The target is a DUF402 domain-containing protein from Actinomycetes. Its binding site is made of β-strands and nearby loops, where aromatic side chains lie among charged ones, most of them acidic.

Target sequence: MTFWIPGTEILWCYGDPGSDWVTPMRVVRDDPEALVAWLPMGTPVRKLVRGDGQELRAVMAERFTAPRRQVLGTWTGSSVLRIYRPGEGWSSWAFFDGVSGQFEGWYLNVEEPHRRGPRETRSRDQVVDLWVEPTGEIVRKDVDELELAVAQGRYTQQQADELMITLAAAERAVLAGGSPFDQGWEAFAPDPSWPTPTLP

The starting design is a 76-residue minibinder: MIEEKPDYLLVIYRVPAELLDSTNLNLLVSEAKKIARELGDYYVPPPFDSGNMELEPDPDDPDYYYLSVKFERRRR

A model of the two together, with the target as the first chain:
């Protein structure tokens, strides 16, 4: 497996080509233990909206059934380190205020194992996630959306049950306090010479 | 303007249309997060999800927009 050197620009993608969320990111570290990449505020991104142009949650009765299309957007509000450790069922995202750089907390995104291309890493986002406050308080996110996803045919009940097992494992990893939470990433600052990543 | 609802906080800014750029919007979002933290009863998750931030024209003056930033109330 070939590793990217720090400063390499990659695409971090969720979904299938042509119908994916695409964020260009700057590699901070890439080795057998983890891929760490930086997404600064202001980065152009490709995101999904409803076919009518509204955001995906605008009509919850169609949340998982409505046609979707890709649009150009801008990553706003925060800058993010995304950290993927091979073999985990999630990635861990350290959030920083986009203006002040203040650490805001961790987001654990439940997702499929990553598949790599020459300048991309690709996964599939799942419905459930964790938010972890800087104080350590853990919040399970979007569990009610998982029930809706089953009702709308996105998942079978068995798939939903497996996702809850993964979510519980992510929660145990946070409570255990190991990598990546004990590596000082909350103090991260990007190399000031790194330009904002761009979409091809 | 700050509106505390039973389940969420809404922070609203009235912004001249000529000042709508990503830099100014990000400054306002950063301020809204600071307000939510100071009040202490709200989660301040990252607003990477478009459901937490809305930008709508002022119906009374097309030279202005309203930026609304939403924060969910903590569970207790």
């Amino acid at each position: 497996m070939t590793f990217w050197i720090p400063g390499t620009e990659i695409l971090w993608c969720y979904g299938d080509p042509g119908s994916d969320w695409v964020t260009p990111m700057r590699v901070v570290r890439d080795d057998p233990e983890a891929l760490v990449a930086w997404l600064p505020m202001g980065t152009p991104v490709r995101k999904l909206v409803r076919g009518d142009g509204q955001e995906l949650r605008a009509v919850m009765a169609e949340r998982f059934t409505a046609p979707r299309r890709q649009v150009l957007g801008t990553w706003t509000g925060s800058s993010v380190l995304r950290i993927y450790r091979p073999g985990e069922g999630w990635s861990s995202w350290a959030f920083f205020d986009g203006v002040s750089g203040q650490f805001e907390g961790w987001y654990l995104n439940v997702e499929e194992p990553h598949r790599r291309g020459p300048r991309e890493t690709r996964s599939r986002d799942q419905v459930v996630d964790l938010w972890v406050e800087p104080t350590g308080e853990i919040v399970r996110k979007d569990v009610d959306e998982l029930e809706l996803a089953v009702a709308q045919g996105r998942y079978t009940q068995q798939q939903a049950d497996e996702l809850m097992i993964t979510l519980a494992a992510a929660e145990r990893a946070v409570l255990a306090g190991g990598s990546p939470f004990d590596q000082g990433w909350e103090a991260f600052a990007p190399d000031p010479s790194w330009p904002t990543p761009t979409l091809p | 303007m700050i509106e505390e609802k039973p389940d969420y906080l809404l922070v609203i800014y009235r912004v001249p249309a000529e000042l709508l750029d990503s830099t100014n919007l990000n400054l306002l979002v950063s301020e809204a997060k600071k307000i939510a933290r100071e009040l202490g009863d709200y989660y301040v998750p990252p607003p990477f999800d478009s459901g937490n931030m809305e930008l709508e024209p002022d119906p009374d003056d097309p030279d202005y927009y309203y930026l609304s930033v939403k924060f969910e109330r903590r569970r207790r």

Every structure here, and every gain, loss or tie, is a computational estimate rather than a measurement. Each design modifies the best one so far, called the baseline.

## Design 1: p.Lys33Gln

The p.Lys33Gln variant is predicted to bind far worse. In the binder's first helix, Lys33 forms salt bridges with target Asp97 and Glu104 and hydrogen bonds with target Ser78 and the Gly77 backbone. Losing the positive charge probably hurts, although the variant cannot be placed reliably on the target.

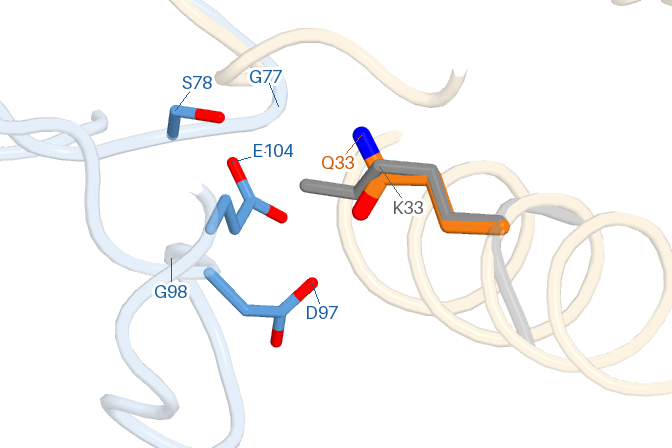
The p.Lys33Gln variant overlaid on the baseline pose near target Asp97 and Glu104, with the old side chain gray, the new one orange and target residues blue. Each close-up shows one of several predicted models, with close polar atoms joined by dashes; the description keeps to bonds found in a majority of the models.

## Design 2: p.Asn26Ser

The change p.Asn26Ser leaves the binder's predicted hold tighter. Both residues, on the first helix, rest against target Met41 and hydrogen-bond to the target's Gly77 backbone, so the contacts don't explain the gain. This becomes the baseline.

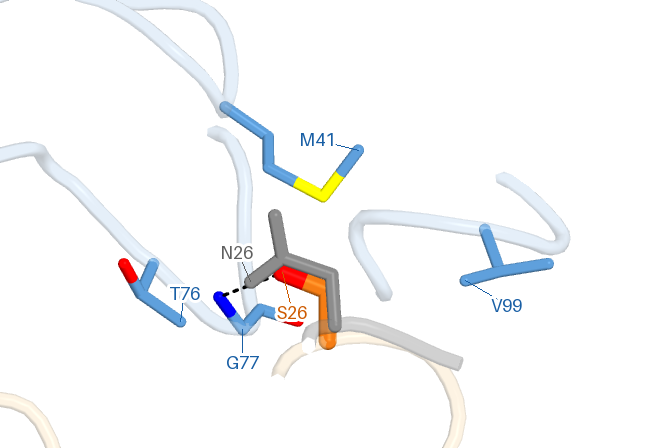
p.Asn26Ser beside target Met41 and Gly77.

## Design 3: p.Pro46Phe

With p.Pro46Phe, predicted binding weakens. The binder's loop proline nestles against target Phe95 and Trp131, whereas phenylalanine only grazes the site. Binder Phe48 also loses target Phe95, suggesting that the compact, rigid proline helps position its neighbors.

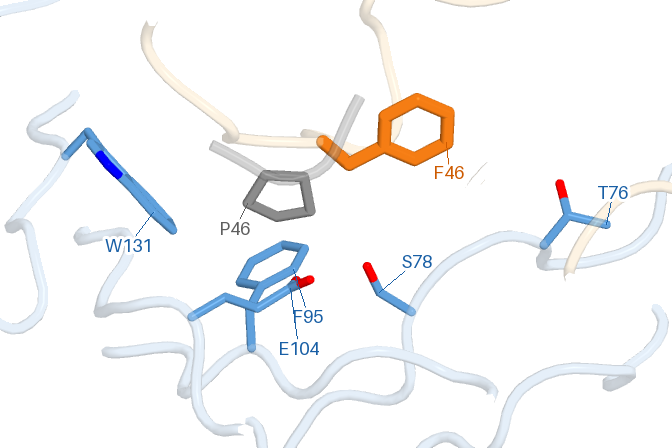
p.Pro46Phe with target Phe95 and Trp131.

## Design 4: p.Pro45Tyr

The binder bearing p.Pro45Tyr is predicted to outperform the baseline. This loop position lies against target Trp131 before and after, and an aromatic ring may offer the tryptophan a broader surface. The change carries forward, although binder Glu72 loses a salt bridge to target Lys141.

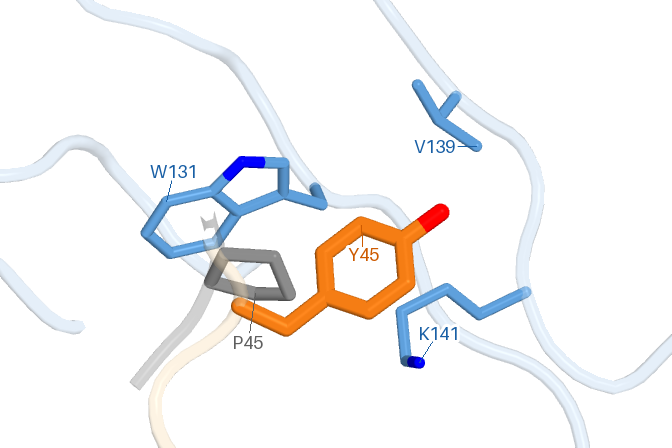
p.Pro45Tyr near target Trp131, Val139 and Lys141.

## Design 5: p.Ser50Asp

For p.Ser50Asp, the computed verdict is neutral. The binder's loop serine skims target Arg57. Aspartate makes fuller contact but forms no salt bridge despite its complementary charge, and the baseline keeps serine.

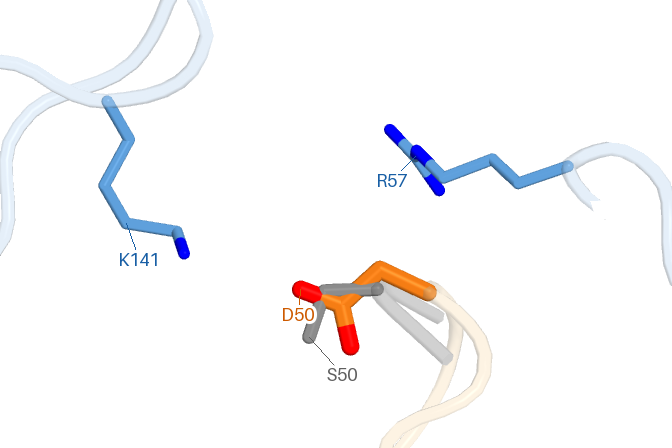
p.Ser50Asp with target Arg57 and Lys141.

## Design 6: p.Lys33His

Expect p.Lys33His to bind far more loosely than the baseline. Lysine's salt bridges to target Asp97 and Glu104 give way to a faint contact with Glu104. Histidine, shorter and mostly uncharged, seems poorly suited to this acidic pair.

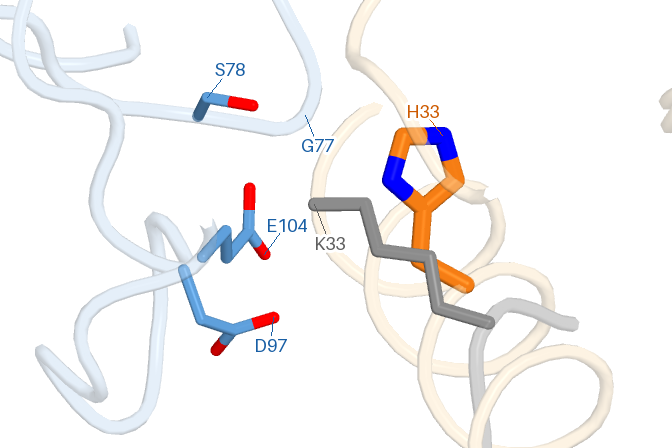
p.Lys33His near target Ser78, Asp97 and Glu104.

## Design 7: p.Ser22Ala/p.Asp49Glu

The p.Ser22Ala/p.Asp49Glu variant is predicted to bind better. Position 22, in the binder's first helix, hardly meets the target either way. In the loop, binder Asp49 only brushes target Trp21 and Arg57, while the longer glutamate hydrogen-bonds to target Tyr107 and forms a salt bridge with target Lys141. Binder Ser50 also gains a backbone hydrogen bond to target Arg57.

These bonds may outweigh the glutamate's closeness to the target's negative Asp129 and Asp142, but neither change is tested alone. Both join the baseline.

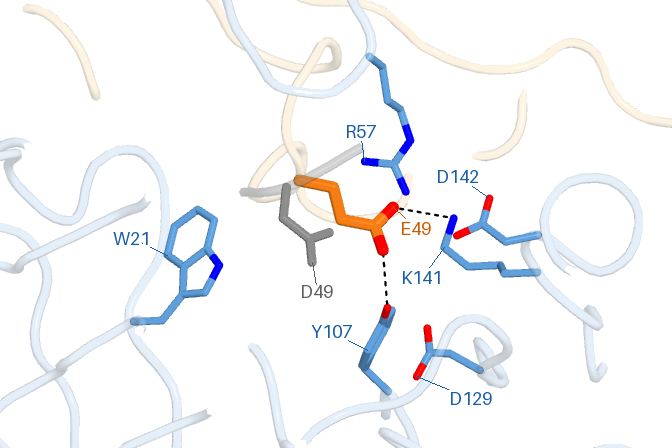
p.Asp49Glu among target Tyr107, Asp129, Lys141 and Asp142.

## Design 8: p.Lys33His

On the new baseline, p.Lys33His leaves the modelled grip far looser. Histidine now hydrogen-bonds to target Glu104, but that apparently cannot replace lysine's salt bridges to both Asp97 and Glu104.

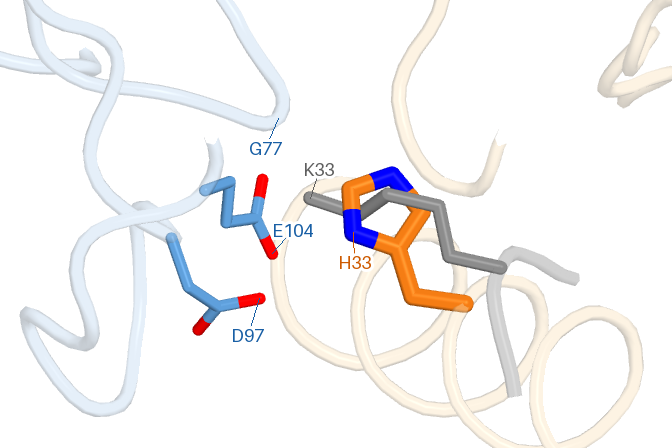
p.Lys33His with target Gly77, Asp97 and Glu104.

## Design 9: p.Phe48His/p.Ser50Glu

Together, p.Phe48His/p.Ser50Glu make for a weaker predicted binder. From the binder's loop, Phe48 sits among target Trp75, Trp93, Phe95 and Tyr107. The smaller, more polar histidine keeps only Trp75 and Phe95. Meanwhile, binder Glu50 leans on target Arg57 without serine's backbone hydrogen bond. Either change could contribute.

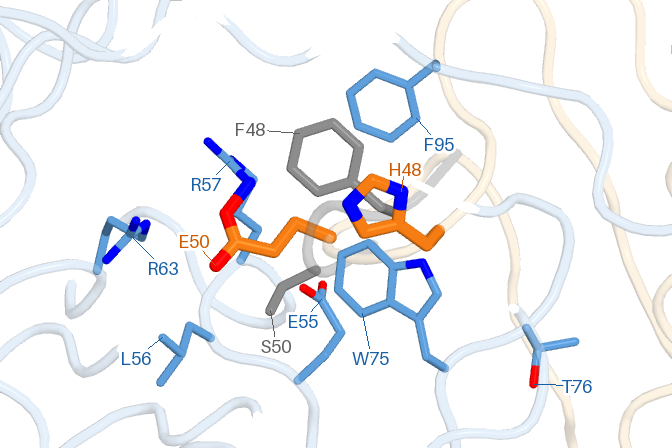
p.Phe48His/p.Ser50Glu near target Arg57, Trp75 and Phe95.

## Design 10: p.Ser50Glu

The binder carrying p.Ser50Glu alone is predicted to underperform the baseline. Glutamate keeps the backbone hydrogen bond to target Arg57 and adds a salt bridge to it. The contacts don't account for the loss, a reminder that an extra charge pair need not help.

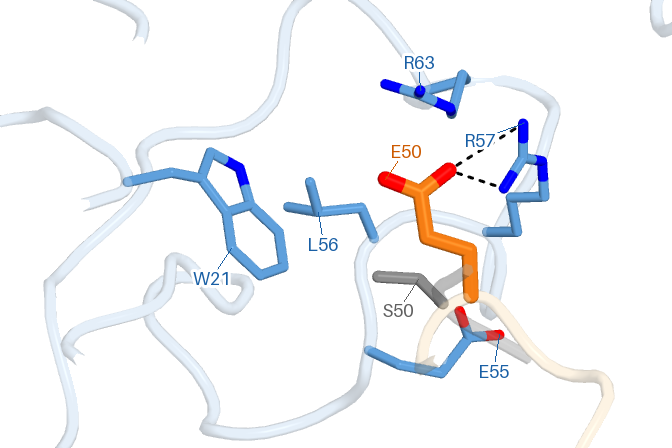
p.Ser50Glu beside target Glu55 and Arg57.

## Design 11: p.Leu27Ala

The predicted effect of p.Leu27Ala is unfavorable. Leucine on the binder's first helix makes hydrophobic contact with target Val99, which alanine scarcely reaches. Binder Phe48 also trades target Trp93, Phe95 and Tyr107 for Thr74 and Thr76, so leucine may help seat the wider interface.

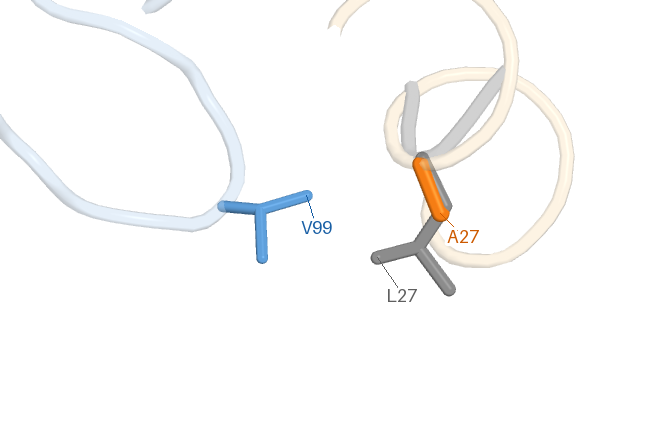
p.Leu27Ala with target Val99.

## Design 12: p.Pro46Met

With p.Pro46Met, expect looser binding than the baseline's. Methionine gives up proline's close fit against target Phe95 and Trp131. In the same loop, binder Phe48 loses target Phe95 and Tyr107, and binder Glu49 loses its hydrogen bond to Tyr107. Again, proline appears to organize the loop.

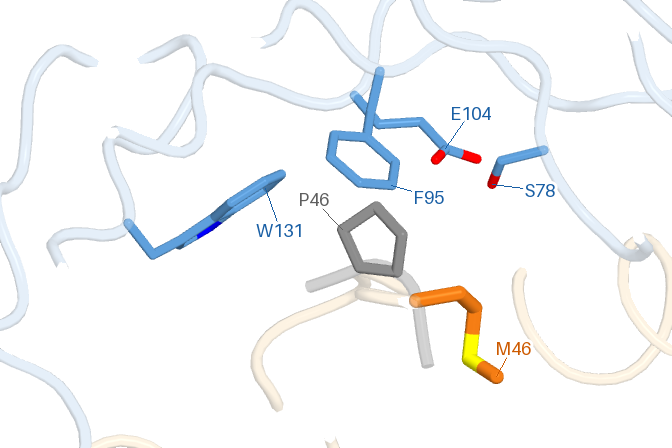
p.Pro46Met near target Ser78, Phe95 and Trp131.

## Design 13: p.Arg37Gly

The p.Arg37Gly variant is predicted to bind about as well. Arginine on the binder's first helix forms a salt bridge with target Glu104, while glycine makes no lasting contact. That bridge seems dispensable, perhaps because binder Lys33 already pairs with the same glutamate. The baseline stays unchanged.

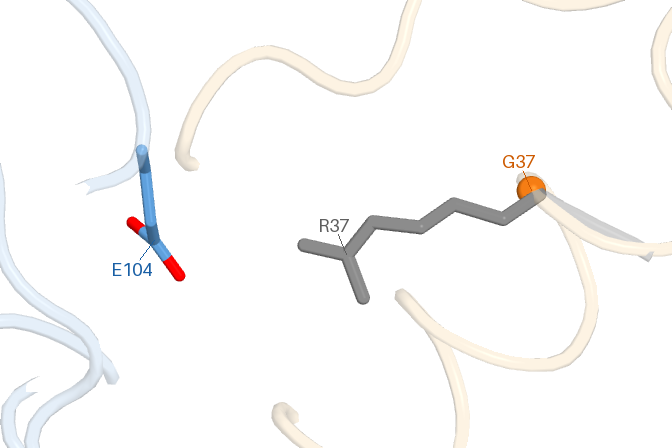
p.Arg37Gly with target Glu104.

## Design 14: p.Lys33Arg

The change p.Lys33Arg loosens the predicted hold. Arginine keeps the salt bridge to target Glu104 but misses target Asp97, and binder Arg37 loses its own bridge. Positive charge alone seems insufficient: lysine's shape may be what lets it serve both acids.

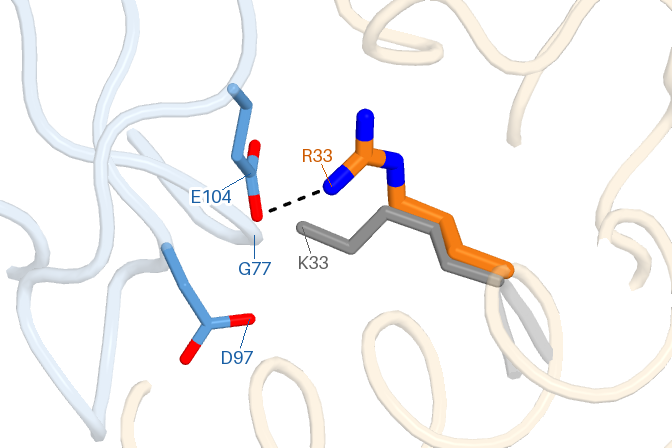
p.Lys33Arg near target Asp97 and Glu104.

## Design 15: p.Leu27Tyr

Introducing p.Leu27Tyr lowers predicted affinity. Despite its size, tyrosine makes only glancing contact with target Val99, where leucine fits closely. Binder Glu49 and Ser50 also lose their bonds to target Lys141 and Arg57, respectively. Shape probably matters more than bulk here.

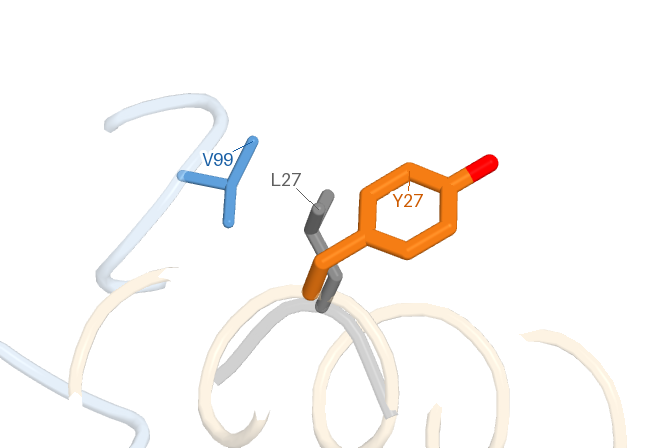
p.Leu27Tyr with target Val99.

## Design 16: p.Lys33Gln

The binder bearing p.Lys33Gln is predicted to fall far short of the current baseline. Neutral glutamine only brushes target Asp97 and Glu104, and binder Arg37 loses its bridge as well. Leaving both acids without a positive partner from the binder is a plausible cause.

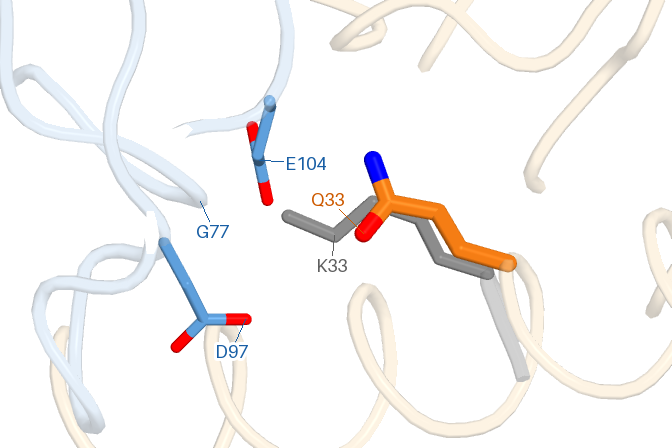
p.Lys33Gln beside target Gly77, Asp97 and Glu104.

## Design 17: p.Pro46Phe/p.Met53Leu

For p.Pro46Phe/p.Met53Leu, the computed verdict is unfavorable. Phenylalanine keeps proline's contact with target Trp131 but exchanges target Phe95 for Lys141. In the binder's third strand, leucine rests on target Thr76 as methionine does. Elsewhere, binder Pro47 picks up target Phe95 and Trp131, while binder Tyr43 loses target Val139. The result fits the earlier proline replacements at position 46, though leucine's share is unknown.

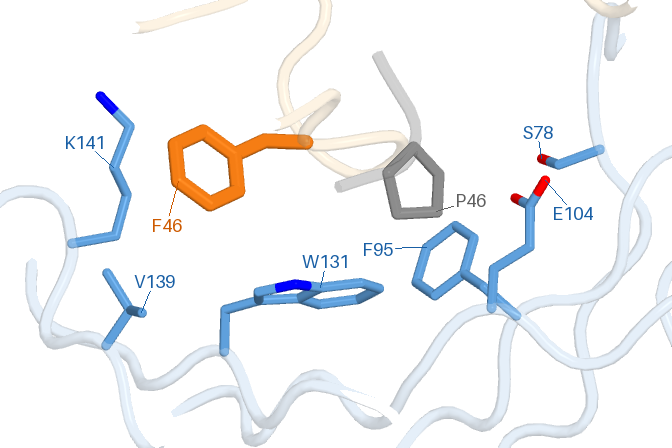
p.Pro46Phe among target Phe95, Trp131 and Lys141.

## The final design

Design 7 is the best overall. It carries p.Ser22Ala/p.Asn26Ser/p.Pro45Tyr/p.Asp49Glu and is predicted to bind far better than the start, with a confidently modelled interface.

Final sequence: MIEEKPDYLLVIYRVPAELLDATNLSLLVSEAKKIARELGDYYVYPPFESGNMELEPDPDDPDYYYLSVKFERRRR

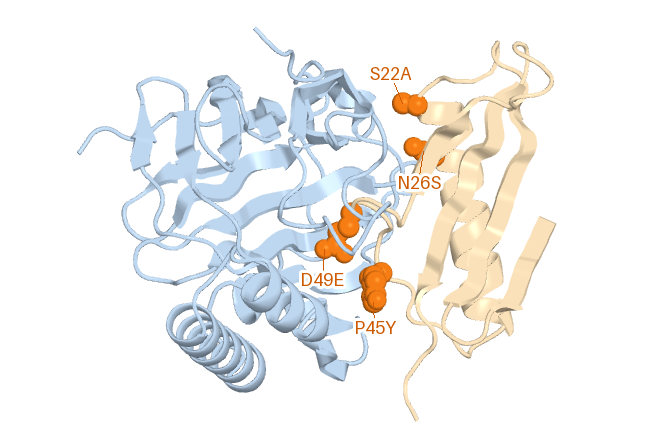
The final complex, with the target pale blue, the binder pale orange and the side chains that differ from the start as orange spheres.

## What this target wants

On the binder's helix, the predictions most strongly favor Lys33, whose positive tip spans target Asp97 and Glu104. They also favor a medium-sized hydrophobic side chain, Leu27, against target Val99, and the binder's small, polar Ser26 beside target Met41 and Gly77.

In the binder's loop, they favor rings against the target's aromatic surface: Tyr45 on target Trp131, rigid Pro46 on target Phe95 and Trp131, and Phe48 in the aromatic cluster. Binder Glu49 reaches target Tyr107 and Lys141, though its benefit is seen only alongside binder Ala22.

The predictions argue against replacing binder Lys33, even with arginine, swapping Pro46 for a large hydrophobic residue, or putting alanine or tyrosine at position 27. Nor do they reward every salt bridge: binder Arg37's can go at little predicted cost, while glutamate at position 50 gains one and still fares worse.